# Reading a minibinder interface with a CENP-V/GFA domain protein

The target was a CENP-V/GFA domain-containing protein from Mucorineae.

Target sequence: MSNKSLQGACMCGAIQFKLKGLPKKSAICHCLDCQKSAGSAFQTSSVYAASDVDIIDPEGHLKKYVVPGNKVGSGHEKHKYFCDVCGCPVYNMPMKEEGKIMVIKTGLIDAEEGKGGLHAYKELKPQAELFTRSRANYLSALNNVDQFDTGFTPTK

Starting minibinder: QDDFDEEEFYIDDALRFIQEQAAAQGQQLQNPEANPALRARVRAYLRRTGAPLIFINGDPEGITYEEFLQSLARYLQ

Predicted structure:
């Protein structure tokens, strides 16, 4: 479905975006920073190449919060972008990939026009759960979704 | 090529680390970035651990990317 175009916006609409195709990966992240950023038990993410994302911010409301590299597992800064009108987190840009990756918050992606409100969620179903060690204890693992903790220990 | 392939990016990065570690120990690896069998083993480890997605999406509690690379290097020995 590389020809499919998606779009979305922050809560107030000041920041809009267009996406070329489906994400490279869709995931749920349970890490503590994602919980705080989302104000939720987890954050949903859609990983895109930066070249596939068009950010539309004519009034200049997109602002950046920088996580210094010594506080990031990769060792490189993470730039977190949000709307300064409504506070909505929009996307992250990890800098290990030199700005070539944009992680769109899946909840901001609009339903496909004329298809009902939930079609984007069907096509954007997470393929993985990340940092499952931090999953809230009232949640269960999703069926048929890869489960990654932070252990990196092969069992064989 | 204009399309960024994050999996290939992480494979290349891991292979450079392995070459640097071998050189630091006085060993010479035949061009590890062009070794198809080694690349396949690295790709398999990345997919099994989910490491690229982990480091792209979140800020890990516990293991760093450098520690991940050390674990990968031990796996390949």
């Amino acid at each position: 479905m590389s020809n499919k175009s998606l779009q979305g916006a922050c809560m107030c609409g000041a920041i809009q975006f267009k996406l070329k195709g489906l994400p490279k990966k869709s995931a749920i992240c349970h890490c503590l920073d994602c919980q705080k950023s989302a104000g939720s038990a987890f954050q949903t993410s859609s990983v895109y190449a930066a070249s596939d994302v068009d950010i539309i911010d004519p009034e200049g409301h997109l602002k950046k919060y920088v996580v210094p590299g010594n506080k990031v597992g990769s060792g490189h800064e993470k730039h977190k972008y949000f709307c300064d009108v409504c506070g909505c987190p929009v996307y992250n840009m990890p800098m290990k990939e030199e700005g070539k990756i944009m992680v769109i918050k899946t909840g901001l992606i609009d339903a496909e026009e004329g298809k009902g409100g939930l079609h984007a969620y069907k096509e954007l179903k997470p393929q993985a759960e990340l940092f499952t060690r931090s999953r809230a204890n009232y949640l269960s693992a999703l069926n048929n979704v890869d489960q990654f903790d932070t252990g990196f220990t092969p069992t064989k | 090529q204009d399309d960024f392939d994050e999996e290939e990016f992480y494979i290349d990065d891991a292979l450079r680390f392995i070459q640097e570690q071998a050189a630091a120990q006085g060993q010479q690896l035949q061009n590890p970035e062009a070794n198809p069998a080694l690349r396949a083993r690295v790709r398999a480890y990345l997919r099994r651990t989910g490491a690229p997605l982990i480091f792209i999406n979140g800020d890990p509690e516990g293991i760093t990317y450098e520690e991940f690379l050390q674990s990968l290097a031990r796996y390949l020995q």

All structures and outcomes here were computed rather than measured, with each substitution's effect inferred from the predicted interface.

## The N-terminal loop and the central helices

Predicted binding with F to S at position 4 and T to M at position 49 worsened. In the binder's opening loop, F4 had rested against target E97, K100 and I101 and hydrogen-bonded to K24 through its backbone, whereas serine found no lasting partner. In helix 2, methionine gave up threonine's contact with target F152 and only grazed F148. Either loss could have been responsible. The starting design remained the reference, meaning the best design so far, on which each new mutant was built.

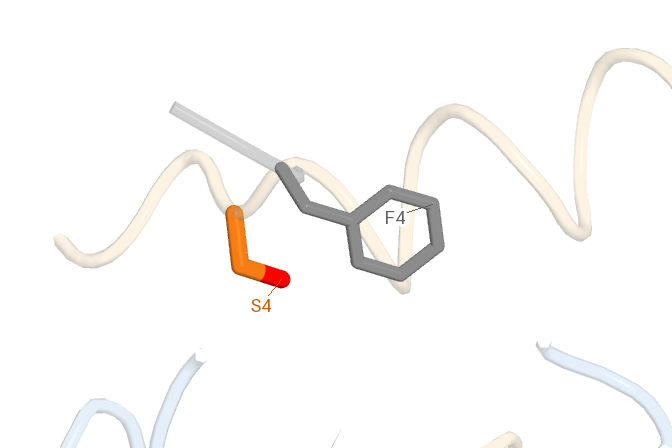
F to S at position 4, with the old binder overlaid on the new pose, the old side chain gray and the new one orange; target residues, blue in other close-ups, are too distant to appear. Dashes in these pictures mark polar contacts in a single prediction; the text goes by what most predictions agree on, which may be fewer bonds.

Let's talk about I to M at position 54 with N to Y at position 57, both in helix 3. The pair left predicted binding about the same and was not kept. M54 stayed on target F131 but exchanged F148 and F152 for L130 and T150. Y57 reached target A27, V47 and V103, and hydrogen-bonded to the K25 backbone instead of S45. Binder D59 also lost its salt bridge to target K78, so gains and losses may have cancelled.

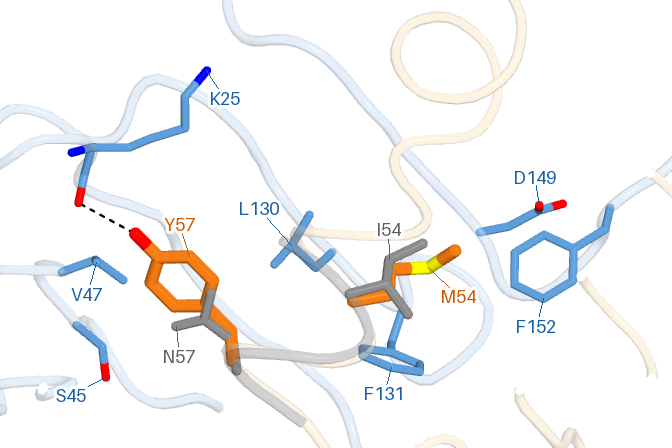
I to M at position 54 and N to Y at position 57, among target K25, S45, V47, L130, F131 and F152.

## Helix 3 and the loop after it

Predicted affinity following D to Q at position 59 decreased sharply relative to the reference. This loop aspartate had formed a salt bridge with target K78 while sitting close to the similarly charged D33. The mutant could not be placed reliably on the target, so no new contacts were available to explain the drop.

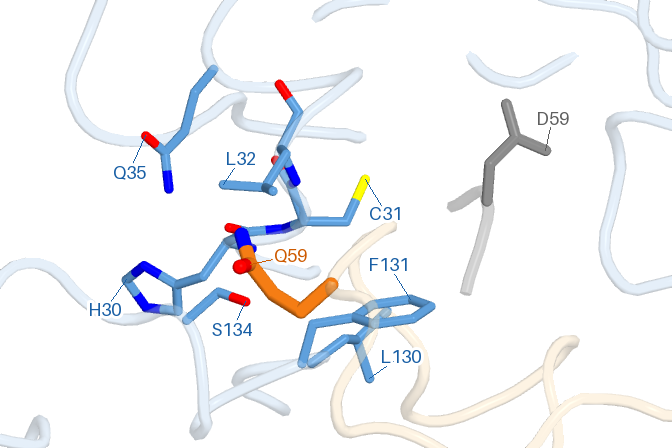
D to Q at position 59, overlaid on the earlier design's pose near target C31, L32, Q35 and F131.

Modelled binding with L to S at position 53 worsened greatly. The helix 3 leucine had lain against target K25 and L130, and with serine the binder's position became uncertain. A small hydroxyl group probably could not replace the nonpolar surface that leucine offered to target L130 and the carbon chain of K25.

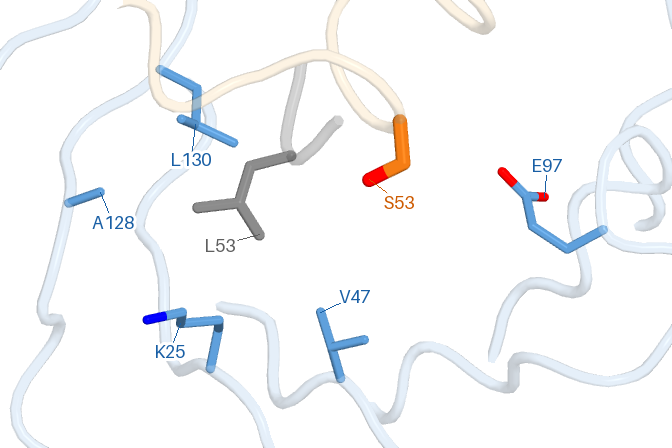
L to S at position 53, overlaid on the earlier design's pose beside target K25, V47, A128 and L130.

Next, consider N to M at position 57 with P to E at position 60. The pair helped predicted binding, and this mutant became the reference. M57 gave up asparagine's hydrogen bond to target S45 but nestled against A27, S45, V47 and L130, a largely nonpolar patch that plausibly suited its flexible, greasy side chain. E60 traded proline's contacts with target G73 and F131 for K71, although it brought another negative charge near D33. Neither substitution was made alone, so the credit belonged to the pair.

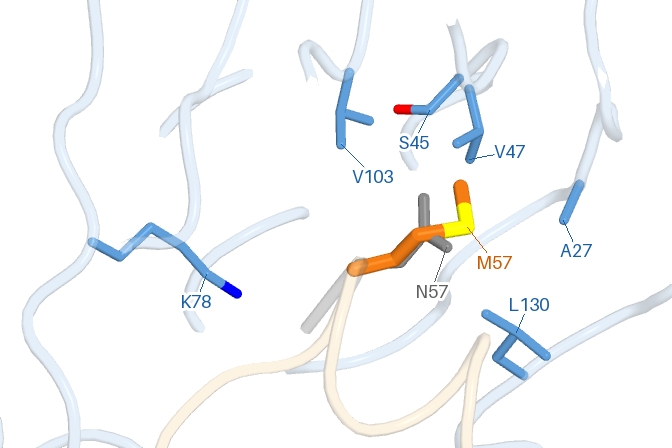
N to M at position 57, surrounded by target A27, S45, V47, V103 and L130.

## The aromatics facing target G73, K96 and E97

Computed affinity following Y to N at position 10 decreased against the new reference. In helix 1, tyrosine had leaned on target K96 and hydrogen-bonded to E97. Asparagine, probably too short to span the gap, held neither contact. Binder F4 also shifted from target E97 and K100 toward K24 and K25, losing its backbone hydrogen bond.

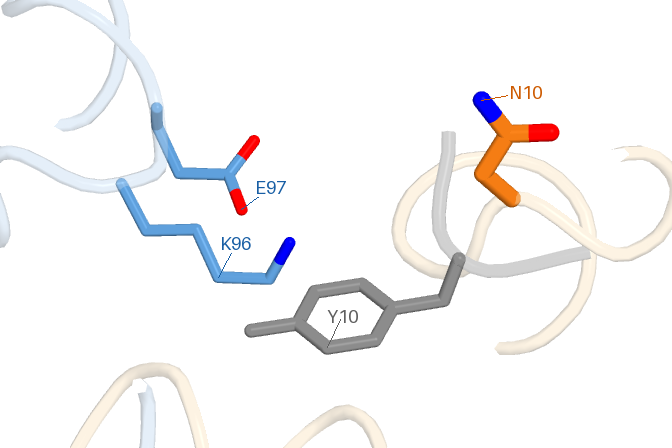
Y to N at position 10, opposite target K96 and E97.

Predicted binding with F to T at position 55 worsened. The helix 3 ring had spanned target G73, S74 and F152, while threonine reached only S74. Binder T49, A51 and I54 picked up contacts along the target's C-terminal loop, but these apparently did not make up for the missing ring.

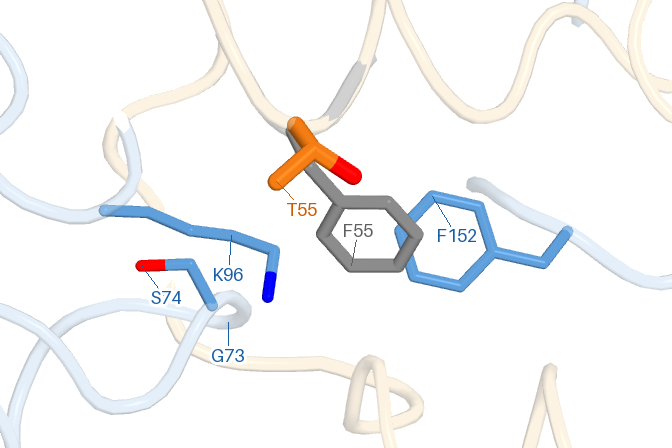
F to T at position 55, with target G73, S74, K96 and F152.

Let's turn to Y to D at position 65, in helix 4. It hurt modelled binding. The backbone hydrogen bond to target G73 and the contact with S74 both survived, and packing against K96 became a salt bridge. This suggested that a ring lying along the lysine was worth more than a charge pair, which has to compete with water.

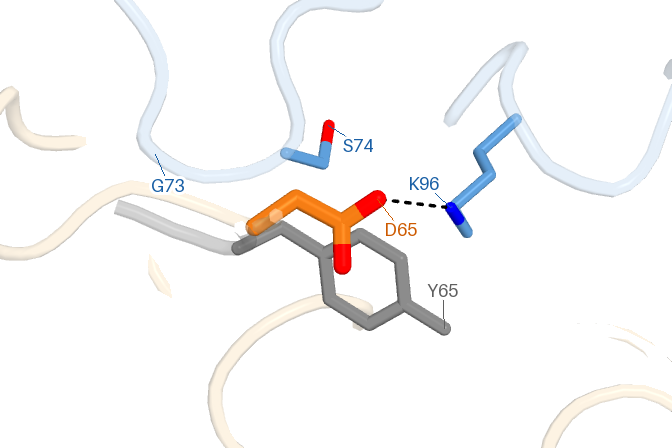
Y to D at position 65, beside target G73, S74 and K96.

## The N-terminus and the patch around target V47

Predicted affinity following D to Q at position 2 was roughly maintained, and the reference stayed. The backbone of D2 had hydrogen-bonded to target S51, whereas glutamine made no persistent contact. That bond, at the tip of the chain, probably contributed little.

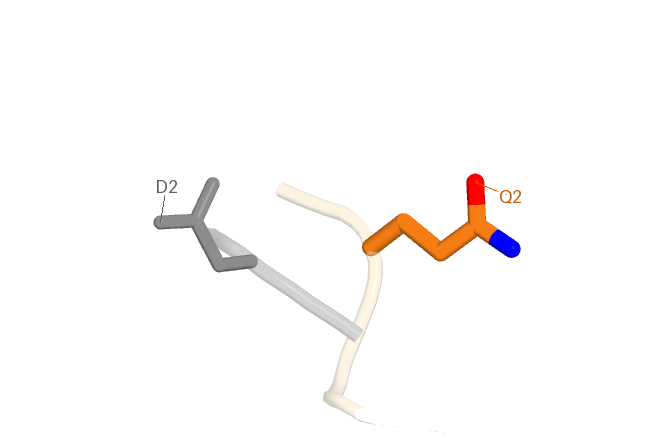
D to Q at position 2, with the old binder overlaid on the new pose and no target residue near enough to draw.

Computed binding with I to M at position 56 held about level, so isoleucine was retained. It had only skimmed the surface around target V47, E97 and I101, and methionine settled more closely against those residues. Closer packing alone was evidently no guarantee of a gain.

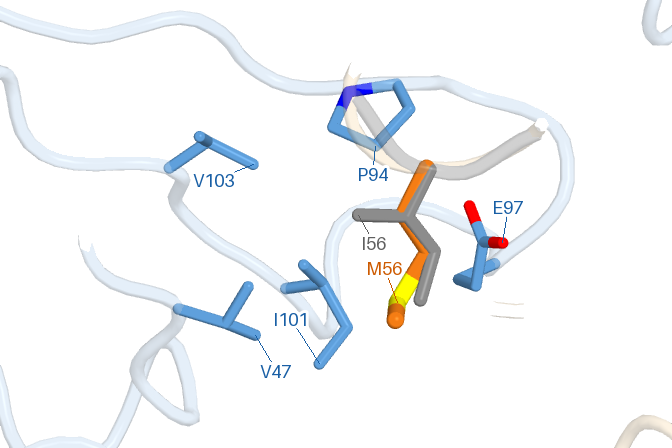
I to M at position 56, facing target V47, P94, E97, I101 and V103.

## Rings near target K96 and F152

Now take F to N at position 9 with F to Y at position 68. Together they hurt predicted binding. Binder F9 had covered target K96 and E97 from helix 1, and binder F68 had met target F152 from helix 4. Neither replacement stayed in contact with the target. Both added polarity where a nonpolar ring had packed, but their effects could not be separated.

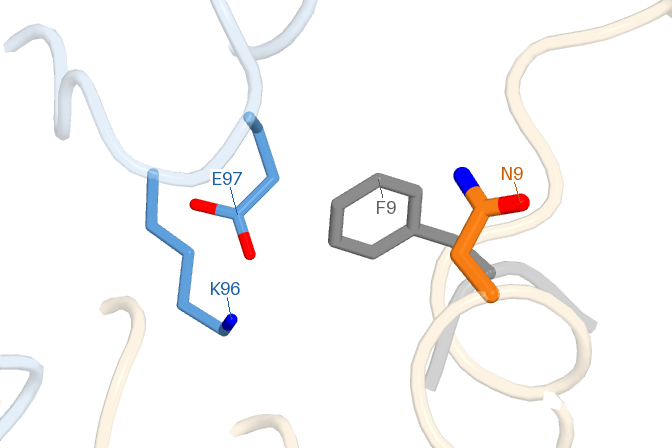
F to N at position 9, next to target K96 and E97.

Modelled affinity following R to Q at position 48 and F to M at position 55 decreased. In helix 2, arginine had only brushed target F148 and T155, and glutamine rested on P154. M55 kept target S74 and gained a backbone hydrogen bond to K78, but lost G73 and F152. Threonine had lost the same partners, making position 55 the likelier cause, though this mutant did not isolate it.

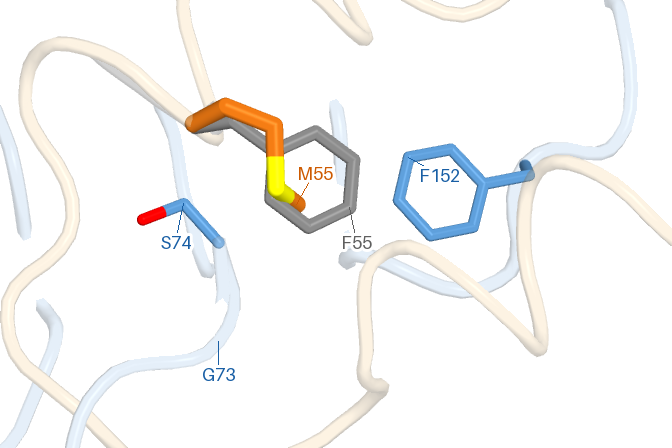
F to M at position 55, near target G73, S74 and F152.

## The loop facing target D33

Predicted binding with D to N at position 59 improved, and N59 joined M57 and E60 in the reference. Aspartate had formed salt bridges with target K78 and K80 at the price of sitting beside the negative D33. Asparagine gave up those bridges, hydrogen-bonded to target D33 and the backbone of K71 and G73, and touched V72.

The likely benefit was that a similarly sized amide turned repulsion into a hydrogen bond. Removing the charge could not be the whole story, since glutamine had fared far worse, albeit in the starting design. Its extra length may not have fitted.

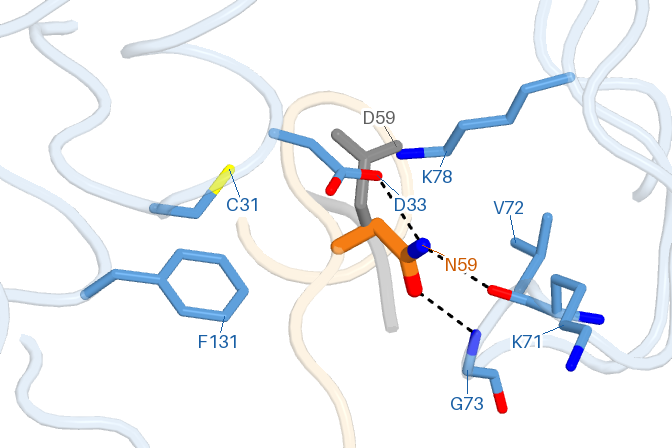
D to N at position 59, among target D33, K71, V72, G73 and K78.

Let's talk about N to V at position 59. It hurt computed binding. Valine lay against target D33 and made a backbone hydrogen bond with G73, but its side chain could not reproduce the amide's hydrogen bonds. Binder I54 and F55 also came away from target F152. Being compact and neutral was apparently not enough here.

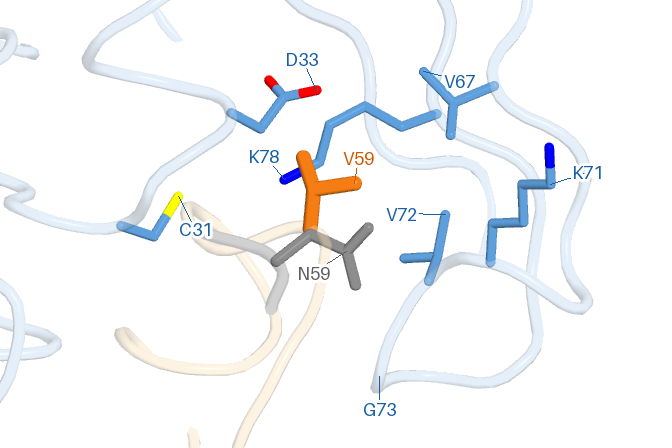
N to V at position 59, with target C31, D33, K71, V72 and G73.

## Around target K24, F131 and F152

Predicted affinity following E to W at position 6 and F to L at position 55 decreased. In helix 1, tryptophan replaced a salt bridge to target K24 with packing against K25 and I101. Leucine kept target F152 and gained a backbone hydrogen bond to K78, but lost G73. Either substitution could have mattered, though every replacement for F55 had lost that glycine contact.

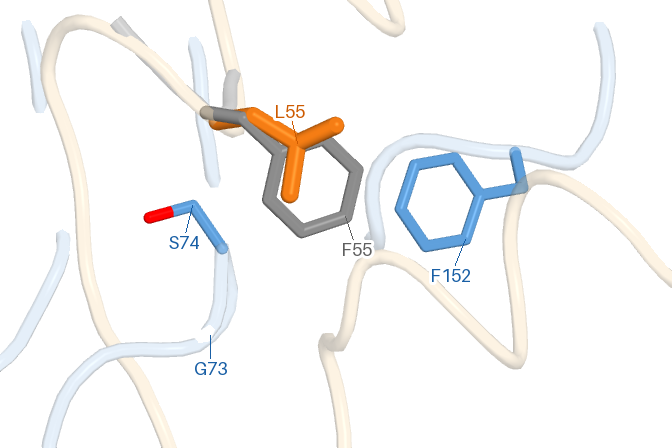
F to L at position 55, alongside target G73, S74 and F152.

Modelled binding with E to R at position 60 worsened. In the current reference, E60 lay against target L32 and F131 and hydrogen-bonded to S134. Arginine left those partners for target K71, while binder N59 lost its bond to that residue's backbone and binder M57 lost target V47. The longer, positive side chain seemed to unsettle the loop, despite the acidic target D33 nearby.

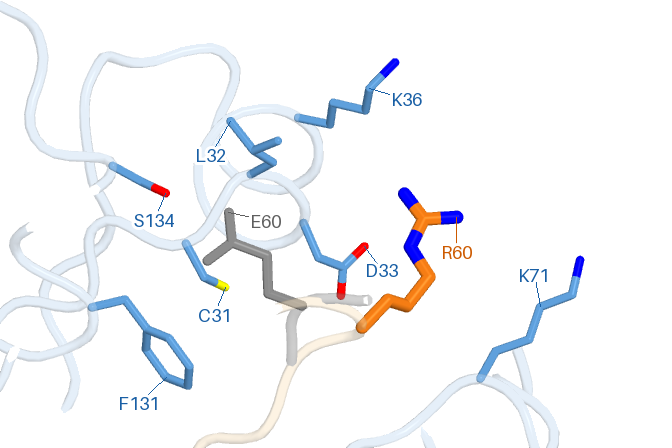
E to R at position 60, near target L32, D33, K71, F131 and S134.

Consider I to Y at position 54. It hurt predicted binding. Tyrosine preserved isoleucine's contacts with target F131, T150 and F152 and added a hydrogen bond to the T150 backbone. However, binder N59 lost its hold on target K71 and V72 and now bonded to G73 through its own backbone. The bulkier ring may have cost more in the neighbouring loop than it gained locally.

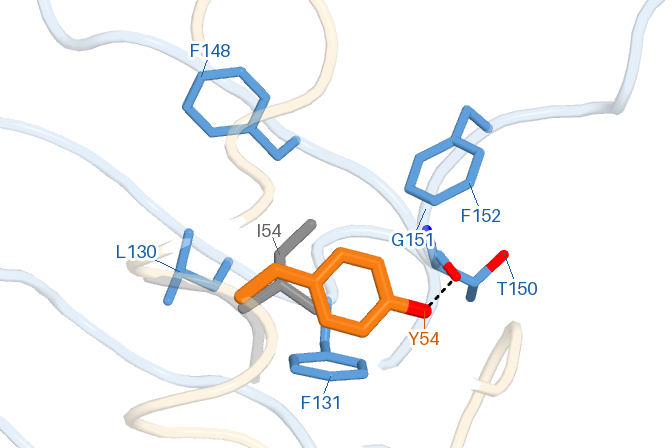
I to Y at position 54, among target L130, F131, F148, T150 and F152.

## The interface as a whole

The best design carried N to M at position 57, D to N at position 59 and P to E at position 60. It was predicted to bind far better than the start, with a confidently modelled interface.

Final sequence: QDDFDEEEFYIDDALRFIQEQAAAQGQQLQNPEANPALRARVRAYLRRTGAPLIFIMGNEEGITYEEFLQSLARYLQ

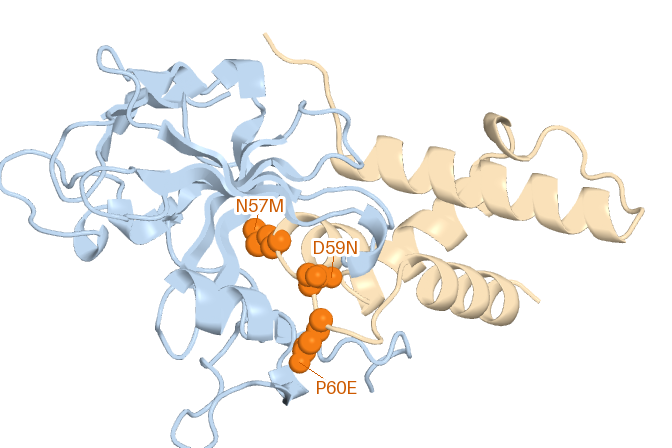
The whole final complex, with the target pale blue, the binder pale orange and the side chains changed from the start as orange spheres.

The predictions favored a nonpolar face on binder helix 3: L53 against target K25 and L130, I54 against F131 and F152, the F55 ring spanning G73 and F152, and M57 on the A27 and V47 patch. In the following loop, they favored a short neutral amide at position 59, facing target D33, and glutamate over arginine at position 60. They also favored keeping binder Y10 and Y65 against target K96. Binder F4, E6, F9, T49 and F68 looked worth preserving too, although the evidence came only from paired substitutions.

Positions 2 and 56 tolerated the changes tried, as did M54 paired with Y57. The models disfavored swapping buried leucine or contacting rings for small polar residues, placing glutamine or valine at position 59, and enlarging position 54 to tyrosine. A new salt bridge or hydrogen bond was a poor guide by itself, and had to be weighed against the contacts it displaced.